# Substitutions in a nanobody against a Pseudomonadota aldo/keto reductase

The target was an aldo/keto reductase from Pseudomonadota.

Target sequence: SNHTPSQLAMLHRRLPLVTNQIELSPLQMGALGDGTLDQCTDLGLRPMIWSPLGGGRLFTSDDEQARRVREVLQALATQHGVSVATVAYAWILRHPSRPLPIAGSSRVEAMREAVAALDLRLAAEDWYRVWQASMGHEVA

Starting nanobody (VHH), numbered sequentially: QVQLQESGGGLVQPGGSLRLSCAASGSVSGIKAMGWYRQPPGKQREWVATIFKGGWTLYADSVKGRFAISRDNAKNTVYLQMNDLKPEDTAVYYCNAPYPGSESWGQGTQVTVSS

Folding the sequences together gives this model.
């Protein structure tokens, strides 16, 4: 029933405008503003989110955006007794398009962190703090 | 350089409604979101609601269900419809437009909810 004919018709008509495989993370937020998440909702598709941890940039990058975001994620992780990765997954899950982050690592810890995120509901204010940190100013 | 102008504040009875407006001018093409903060008497400024460029809205728990944020892209104007107002909603309301490397604030508009 979720089969190909409806999706194929959409692909043939509007392929460049429709995909359910979307990059989204606290460090790469373009999908929040380009309408692709809304299109998934309109089409009854759940977004499949790749690189939910920025390809590791959340942990390893020295750039200023990454440092600001990591600081906020770490504070939230400490507050909730979970890992930074778990907070990042929970941040993605909070979006109303019901996105599905793809944990592409073979590490058992990565799956455990993603599962823990299902039980973490970030307050709207905390979600906004992560977003604001990613935008780059006045995180104090 | 984005300039923000709020309007629509005033005195209202508990349970009443007000609609705030925030018109943006200047270099508006880089704006990714617009929203509202408020500063109650004697307290720190607190976030109220944001509407993102993609149309998604997010609300602080204290106003969820009573306030609605919306946008008129043709006018570069954001609105905050405030229903079922309570004395706790009394504050100066500020419009905010964050963008990469900076953010802009309006001058504020007073909302007073009093019997």
């Amino acid at each position: 029933s979720n089969h190909t004919p409806s999706q194929l018709a959409m692909l043939h008509r509007r392929l460049p405008l429709v995909t359910n495989q979307i990059e989204l993370s606290p460090l790469q937020m373009g999908a929040l503003g380009d309408g692709t998440l809304d299109q998934c909702t309109d089409l009854g598709l759940r977004p499949m989110i790749w690189s939910p941890l920025g390809g590791g940039r959340l942990f390893t990058s020295d750039d200023e955006q990454a440092r600001r975001v990591r600081e906020v994620l770490q504070a939230l992780a400490t507050q909730h007794g979970v890992s930074v990765a778990t907070v990042a997954y929970a941040w993605i899950l909070r979006h109303p398009s019901r996105p599905l982050p793809i944990a592409g690592s073979s590490r058992v810890e990565a799956m455990r962190e993603a599962v823990a995120a299902l039980d973490l509901r970030l307050a709207a204010e905390d979600w906004y703090r992560v977003w604001q940190a990613s935008m780059g100013h006045e995180v104090a | 350089q984005v300039q923000l102008q709020e309007s629509g504040g005033g005195l209202v009875q508990p349970g009443g409604s007000l609609r705030l407006s925030c018109a943006a001018s200047g270099s508006v093409s880089g704006i990714k979101a617009m929203g509202w903060y408020r500063q109650p008497p004697g307290k720190q400024r607190e976030w109220v609601a944001t509407i993102f460029k993609g149309g998604w809205t997010l609300y602080a728990d204290s106003v969820k269900g009573r306030f609605a944020i919306s946008r008129d892209n043709a006018k570069n104007t954001v609105y905050l419809q405030m229903n079922d107002l309570k004395p706790e909603d009394t504050a100066v309301y500020y419009c905010n437009a964050p963008y990469p490397g900076s953010e802009s604030w309006g001058q504020g508009t007073q909302v007073t909810v009093s019997s």

All structures and changes in binding described here were predicted, and none was measured.

## Step 1: A33Q, W56Y, S102P

With A33Q, W56Y and S102P, computed binding went down sharply. In the starting design, which served as the template, A33 in CDR1 lay against target W131, W56 in CDR2 covered target H95, P96 and W127, and S102 in CDR3 grazed target H137. The variant could not be placed reliably, so its contacts were unknown. Glutamine may have crowded the target tryptophan, or tyrosine may have covered too little surface.

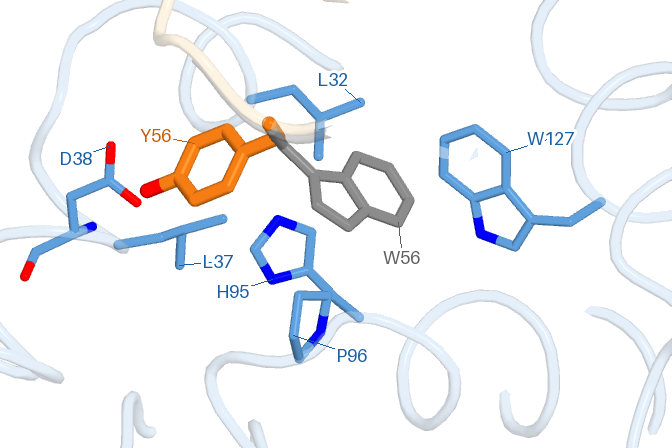
W56Y laid onto the template's pose near target H95, P96 and W127, with the old side chain gray, the new one orange and target residues blue. Here and below, any dashes link polar atoms that lie close in one sampled model; some don't hold up in repeat predictions, and the text doesn't count them.

## Step 2: T50M, F52Y, G101F

Combining T50M, F52Y and G101F was predicted to destabilize the complex severely. The template's CDR2 rested T50 on target Y128 and F52 on target W127 and W131, while G101 in CDR3 skimmed target M135 and H137. No dependable arrangement emerged for the variant. Each substitution added bulk, so crowding was plausible, although its source could not be singled out.

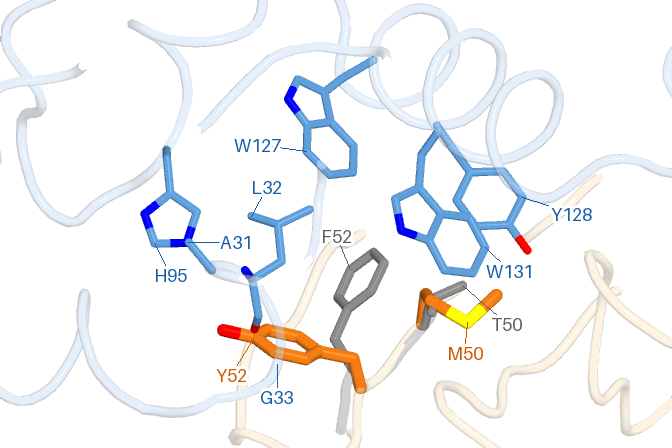
F52Y and T50M overlaid on the template's pose beside target W127, Y128 and W131.

## Step 3: K32E, F52I, W56E

Computed binding fell steeply with K32E, F52I and W56E. Binder K32 in CDR1 had leaned on target M135, and binder F52 and W56 had both met target W127. The variant's position was uncertain. Removing both aromatic rings and bringing a carboxylate to a largely nonpolar patch probably sacrificed packing and added a desolvation cost.

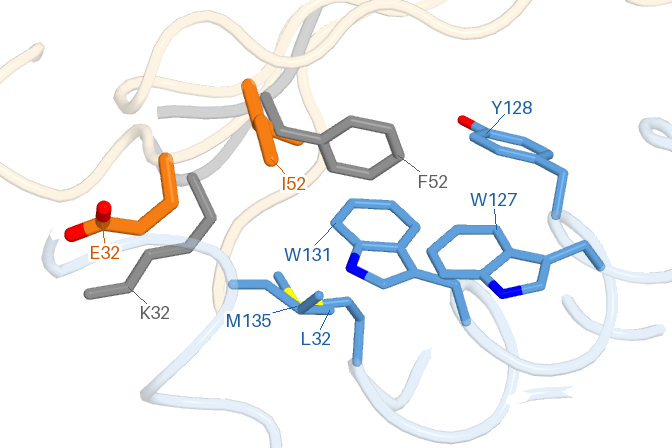
K32E and F52I on the template's pose, with target W127, W131 and M135.

## Step 4: F52Y, Y59R

F52Y with Y59R also sent computed binding far down. Binder Y59 in CDR2 had only brushed target A124, whereas binder F52 sat against the target's tryptophans. That made the added hydroxyl at position 52 a suspect, since a buried hydroxyl needs a hydrogen-bond partner. Without a trustworthy model of the complex, however, the arginine could not be excluded.

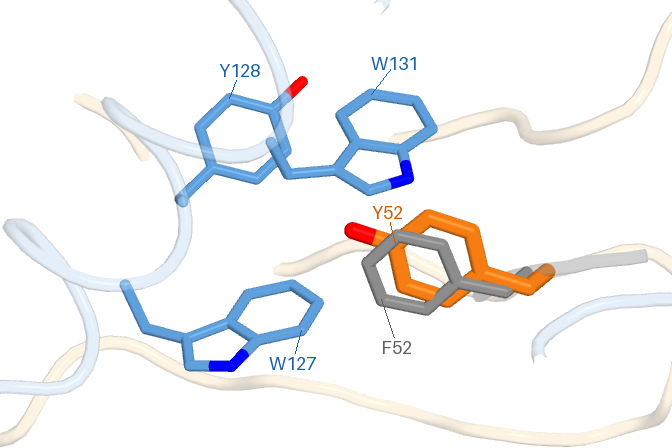
F52Y superimposed on the template's pose next to target W127, Y128 and W131.

## Step 5: F52P, P100A, G101L

A large predicted destabilization followed F52P, P100A and G101L. In the template, F52 had engaged target W127 and W131, and P100 in CDR3 had rested on target M135, with G101 alongside. The variant found no convincing placement. Besides losing an aromatic ring, it may have changed shape in both loops, because proline and glycine strongly influence backbone geometry.

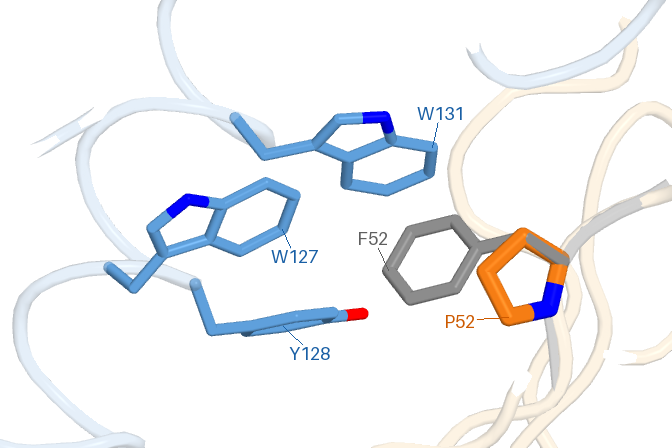
F52P laid onto the template's pose by target W127, Y128 and W131.

## Step 6: F52Y, W56V, E103K

F52Y, W56V and E103K together lowered computed binding greatly. No reliable contacts could be read for this variant. Valine was probably too short to replace binder W56 across target H95, P96 and W127, and the hydroxyl at binder position 52 was present again. The charge reversal in CDR3 was harder to judge, as E103 had made only glancing contact with target E138.

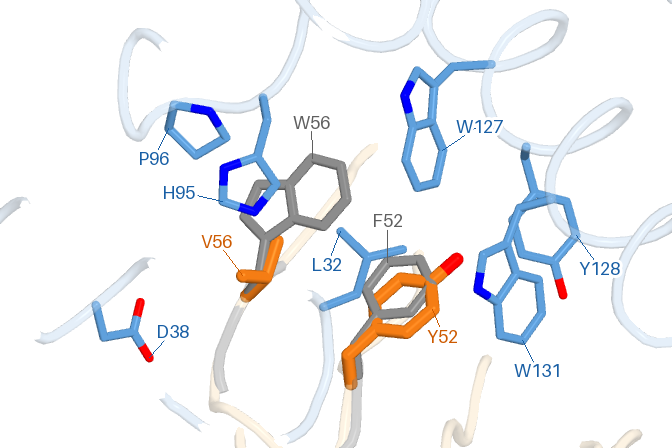
F52Y and W56V on the template's pose, with target H95, P96, W127 and W131.

## Step 7: G54W, Y99R

G54W and Y99R were predicted to stabilize the complex greatly, and this variant became the template. In CDR2, G54 had hardly reached target L32, G33 and D38, but the tryptophan settled against L32 and G33. In CDR3, Y99 had grazed target M135, whereas R99 made a backbone-mediated hydrogen bond to target H137.

Elsewhere, binder K32 gained contact with target W131, binder T50 hydrogen-bonded to target Y128, and binder K64 no longer sat near the like-charged target R121. The gain may have reflected better seating of the whole face, and neither substitution could claim it alone.

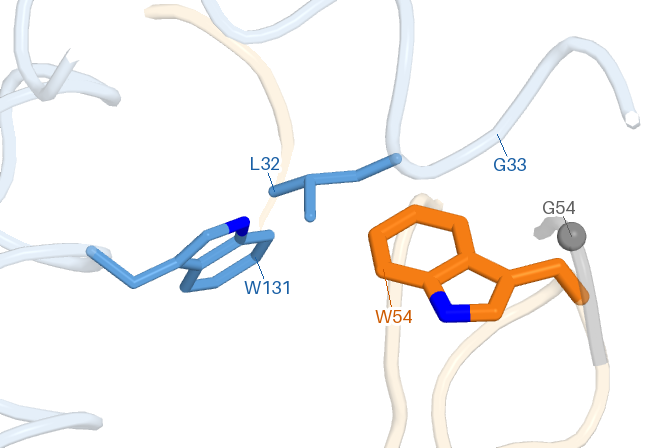
G54W beside target L32, G33 and W131.

## Step 8: F52I, L58E, Y59G

Against the new template, F52I, L58E and Y59G drove computed binding far down. Binder F52 had contacted target W127, Y128 and W131, with L58 of CDR2 on target W127 and Y59 just reaching target A124. The variant's binding geometry was unresolved. A lost ring, a charge beside the target tryptophan and a looser backbone could each have contributed.

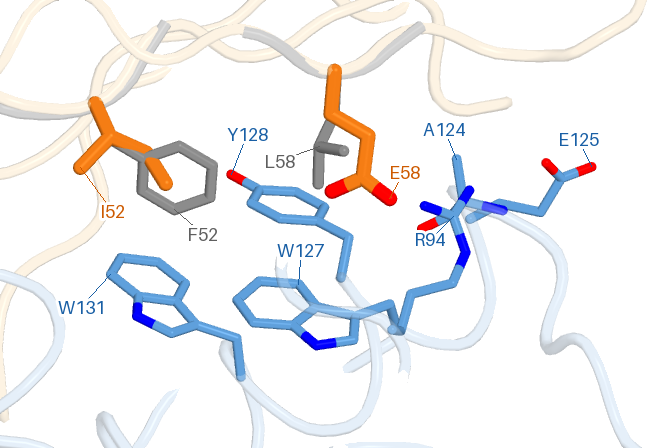
L58E and F52I overlaid on the template's pose near target A124, E125, W127 and W131.

## Step 9: F52Y, R99Y

Pairing F52Y with the reversion R99Y was predicted to be strongly destabilizing. The substitutions affected the ring facing the target's aromatic cluster and the residue bonded to target H137, and no credible complex resulted. Tyrosine at binder position 99 had been compatible with the starting interface, so suspicion fell more heavily on F52Y.

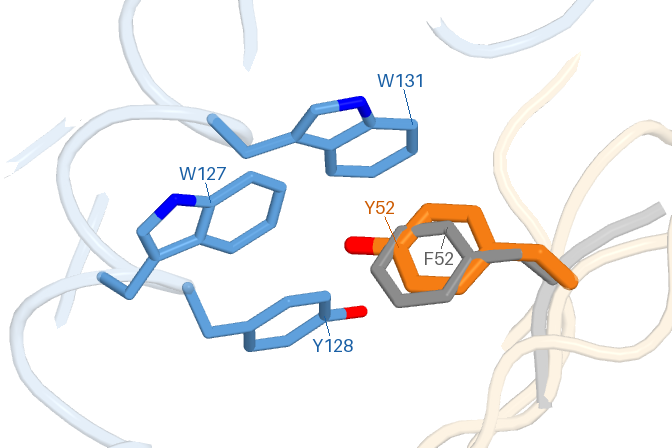
F52Y on the template's pose, facing target W127, Y128 and W131.

## Step 10: F52Y, R99A

Computed binding dropped heavily with F52Y and R99A as well. Again the nanobody could not be positioned with any certainty. Changing binder R99 may have disturbed its bond to target H137, but F52Y had now accompanied large losses with several different partners, suggesting that the target's aromatic cluster accommodated the hydroxyl poorly.

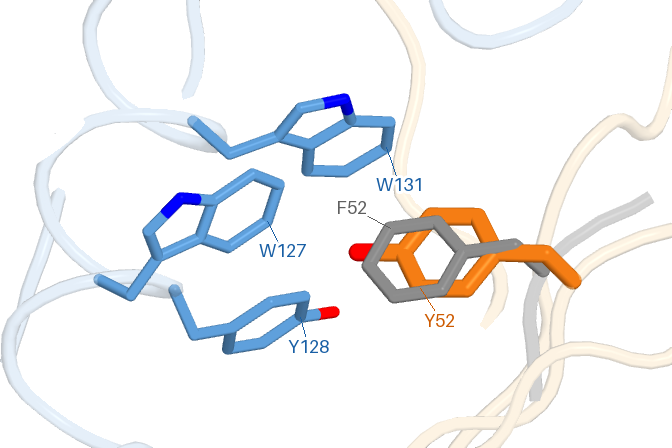
Target W127, Y128 and W131 around F52Y, laid onto the template's pose.

## Step 11: F52M, G101Q

With F52M and G101Q, computed binding went down. Binder M52 kept the contacts with target W127 and W131 but lost target Y128, which binder L58 picked up. Flexible, nonpolar methionine thus seemed a partial stand-in for phenylalanine. Meanwhile, the template's main-chain hydrogen bond from G101 to target M135 disappeared, leaving Q101 only brushing target M135 and G136. Either loss could have explained the decline.

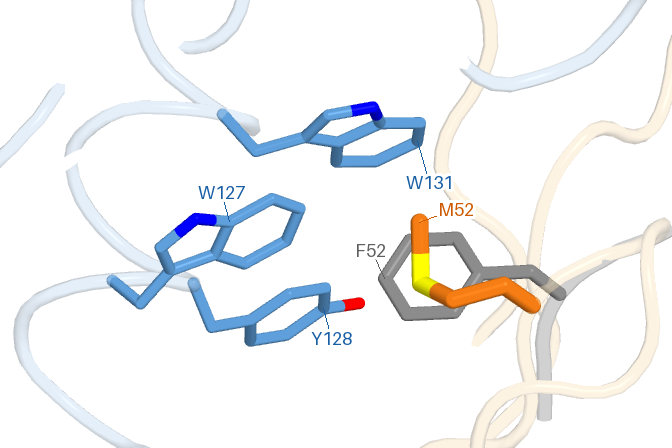
F52M with target W127, Y128 and W131.

## Step 12: K32A

Computed binding went up with K32A alone, and the substitution was carried into the template. Alanine touched target W131 and M135 just as lysine had, so the contacts did not explain the gain. Possibly a methyl group supplied enough packing without the cost of holding a long, charged side chain beside nonpolar residues.

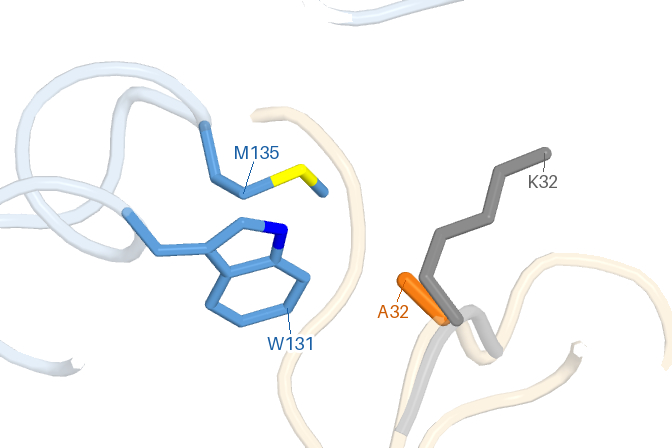
K32A next to target W131 and M135.

## Step 13: G101H

On its own, G101H was predicted to destabilize the complex substantially. The main-chain hydrogen bond to target M135 survived, so no lost contact accounted for the result. Glycine may have allowed a close approach or a CDR3 conformation that became strained once a side chain was added.

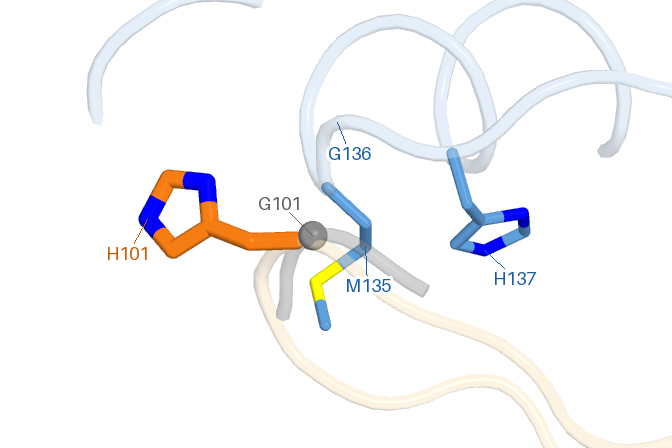
G101H alongside target M135, G136 and H137.

## Step 14: L58Y, G101T

L58Y and G101T produced a large fall in computed binding. Binder L58 had fitted against target A124 and W127, and binder G101 had bonded to the backbone of target M135, but the variant had no well-defined placement. Tyrosine may have been too large, while β-branched threonine may have restricted a position that step 13 had shown to be sensitive.

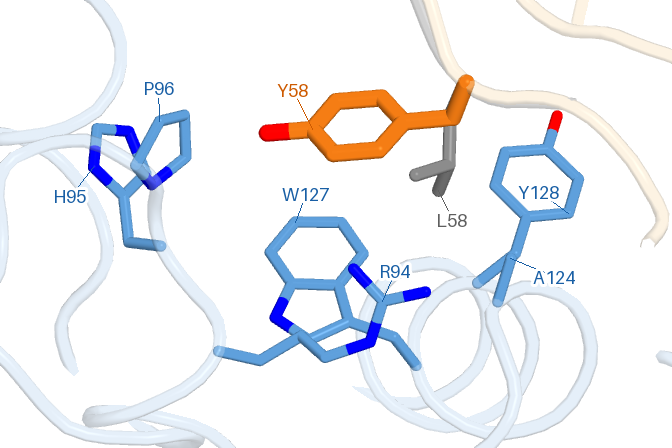
L58Y superimposed on the template's pose near target R94, A124, W127 and Y128.

## Step 15: L58V

L58V left computed binding essentially unchanged, and the template kept its leucine. Where leucine had met target A124 and W127, valine met A124, E125 and Y128, and the nanobody shifted.

Binder G30 gained a main-chain hydrogen bond to target G33, and binder A32 moved from target W131 to L32. In the framework, W47 gained a hydrogen bond to target Y128 but left target A124, and Y37 lost its bond to target Q132. These gains and losses apparently balanced.

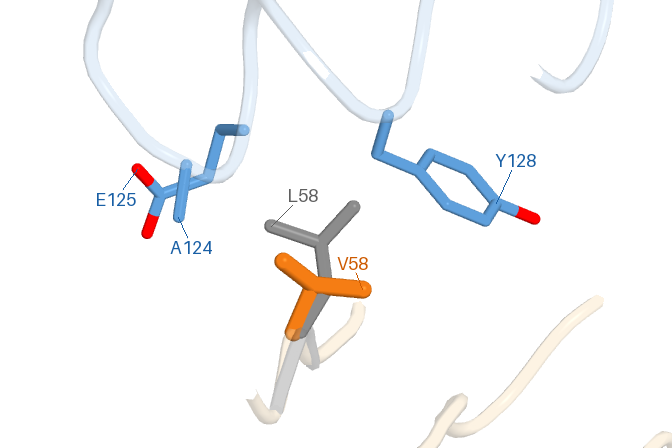
L58V with target A124, E125 and Y128, the old binder laid onto the new pose.

## Step 16: F52Y, S102T

The complex was predicted to be far less stable with F52Y and S102T. Binder S102 had scarcely touched target H137, while binder F52 had engaged target W127, Y128 and W131. The variant gave no interpretable interface. Because its other substitution was conservative and peripheral, the case against tyrosine at position 52 grew, though it remained an inference.

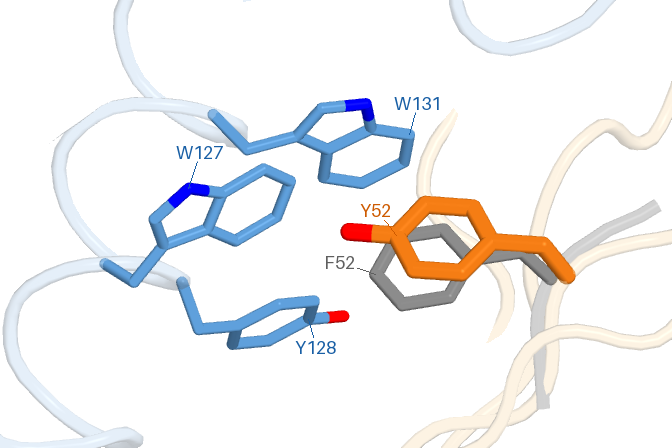
F52Y placed on the template's pose among target W127, Y128 and W131.

## Step 17: V28I, W54S, P98G

V28I, W54S and P98G raised computed binding, and all were kept. Binder position 28 in CDR1 made no persistent target contact before or after. S54 gave up the tryptophan's packing on target L32 and G33, only grazing L32 and D38. In CDR3, P98 had rested on target W131 and H137, whereas G98 just skimmed H137. Binder A32 also lost target W131.

In exchange, binder Y37 gained a hydrogen bond to target Y128, and binder R99 and S102 made backbone-mediated bonds to target H137, the former seen earlier in step 7. Glycine may have let CDR3 settle against that target loop, though its effect was not isolated. Tryptophan at position 54 was evidently dispensable in this combination.

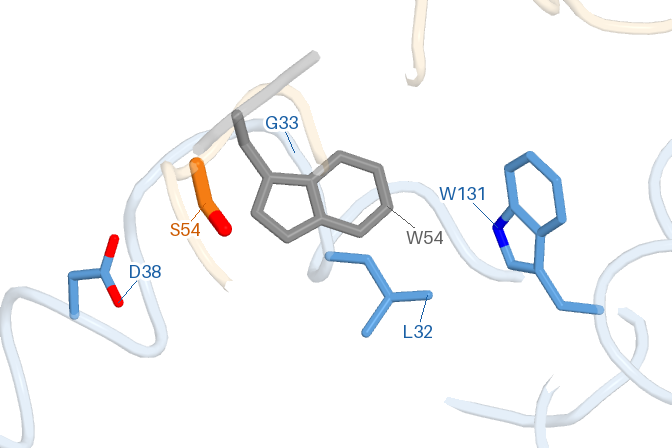
W54S near target L32, G33, D38 and W131.

## The resulting design and what the target favored

The best design came from step 17 and carried V28I, K32A, G54S, P98G and Y99R relative to the start. Its computed binding was far higher than the starting design's, and its interface was modelled with confidence.

Final sequence: QVQLQESGGGLVQPGGSLRLSCAASGSISGIAAMGWYRQPPGKQREWVATIFKSGWTLYADSVKGRFAISRDNAKNTVYLQMNDLKPEDTAVYYCNAGRPGSESWGQGTQVTVSS

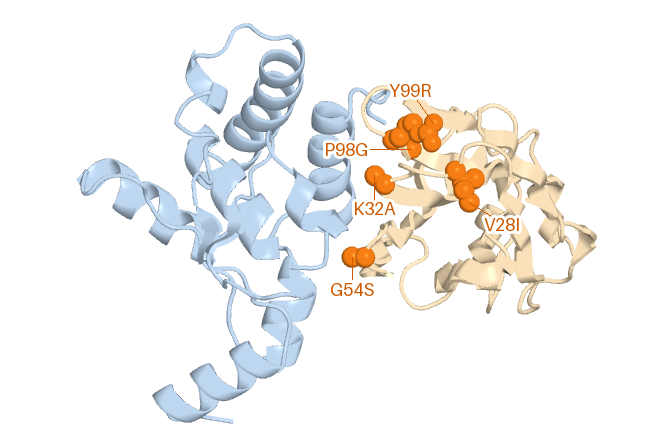
The whole final complex, with the target pale blue, the binder pale orange and side chains that differ from the start as orange spheres.

The predictions favored a close nonpolar fit around target W127, Y128 and W131. On the binder, that meant phenylalanine at 52 against those rings, a small alanine at 33 against target W131, tryptophan at 56 across target H95, P96 and W127, and an aliphatic leucine or valine at 58. Binder W47 and A60 extended the contact toward target E125, while the hydroxyl-bearing Y37 and T50 bonded to target Y128, with Y37 also reaching target Q132.

Around target M135 and H137, the predictions favored alanine over lysine at binder position 32, and a CDR3 that made backbone-mediated hydrogen bonds through R99, G101 and S102, supported by packing from P100 and E103. Glycine appeared best suited to position 101.

Replacing binder F52, even with tyrosine, or W56 always accompanied lower computed binding, although neither was changed alone. The clearest thing to avoid was a side chain at 101: every variant with one was predicted to bind less well, and histidine by itself was enough for a large loss.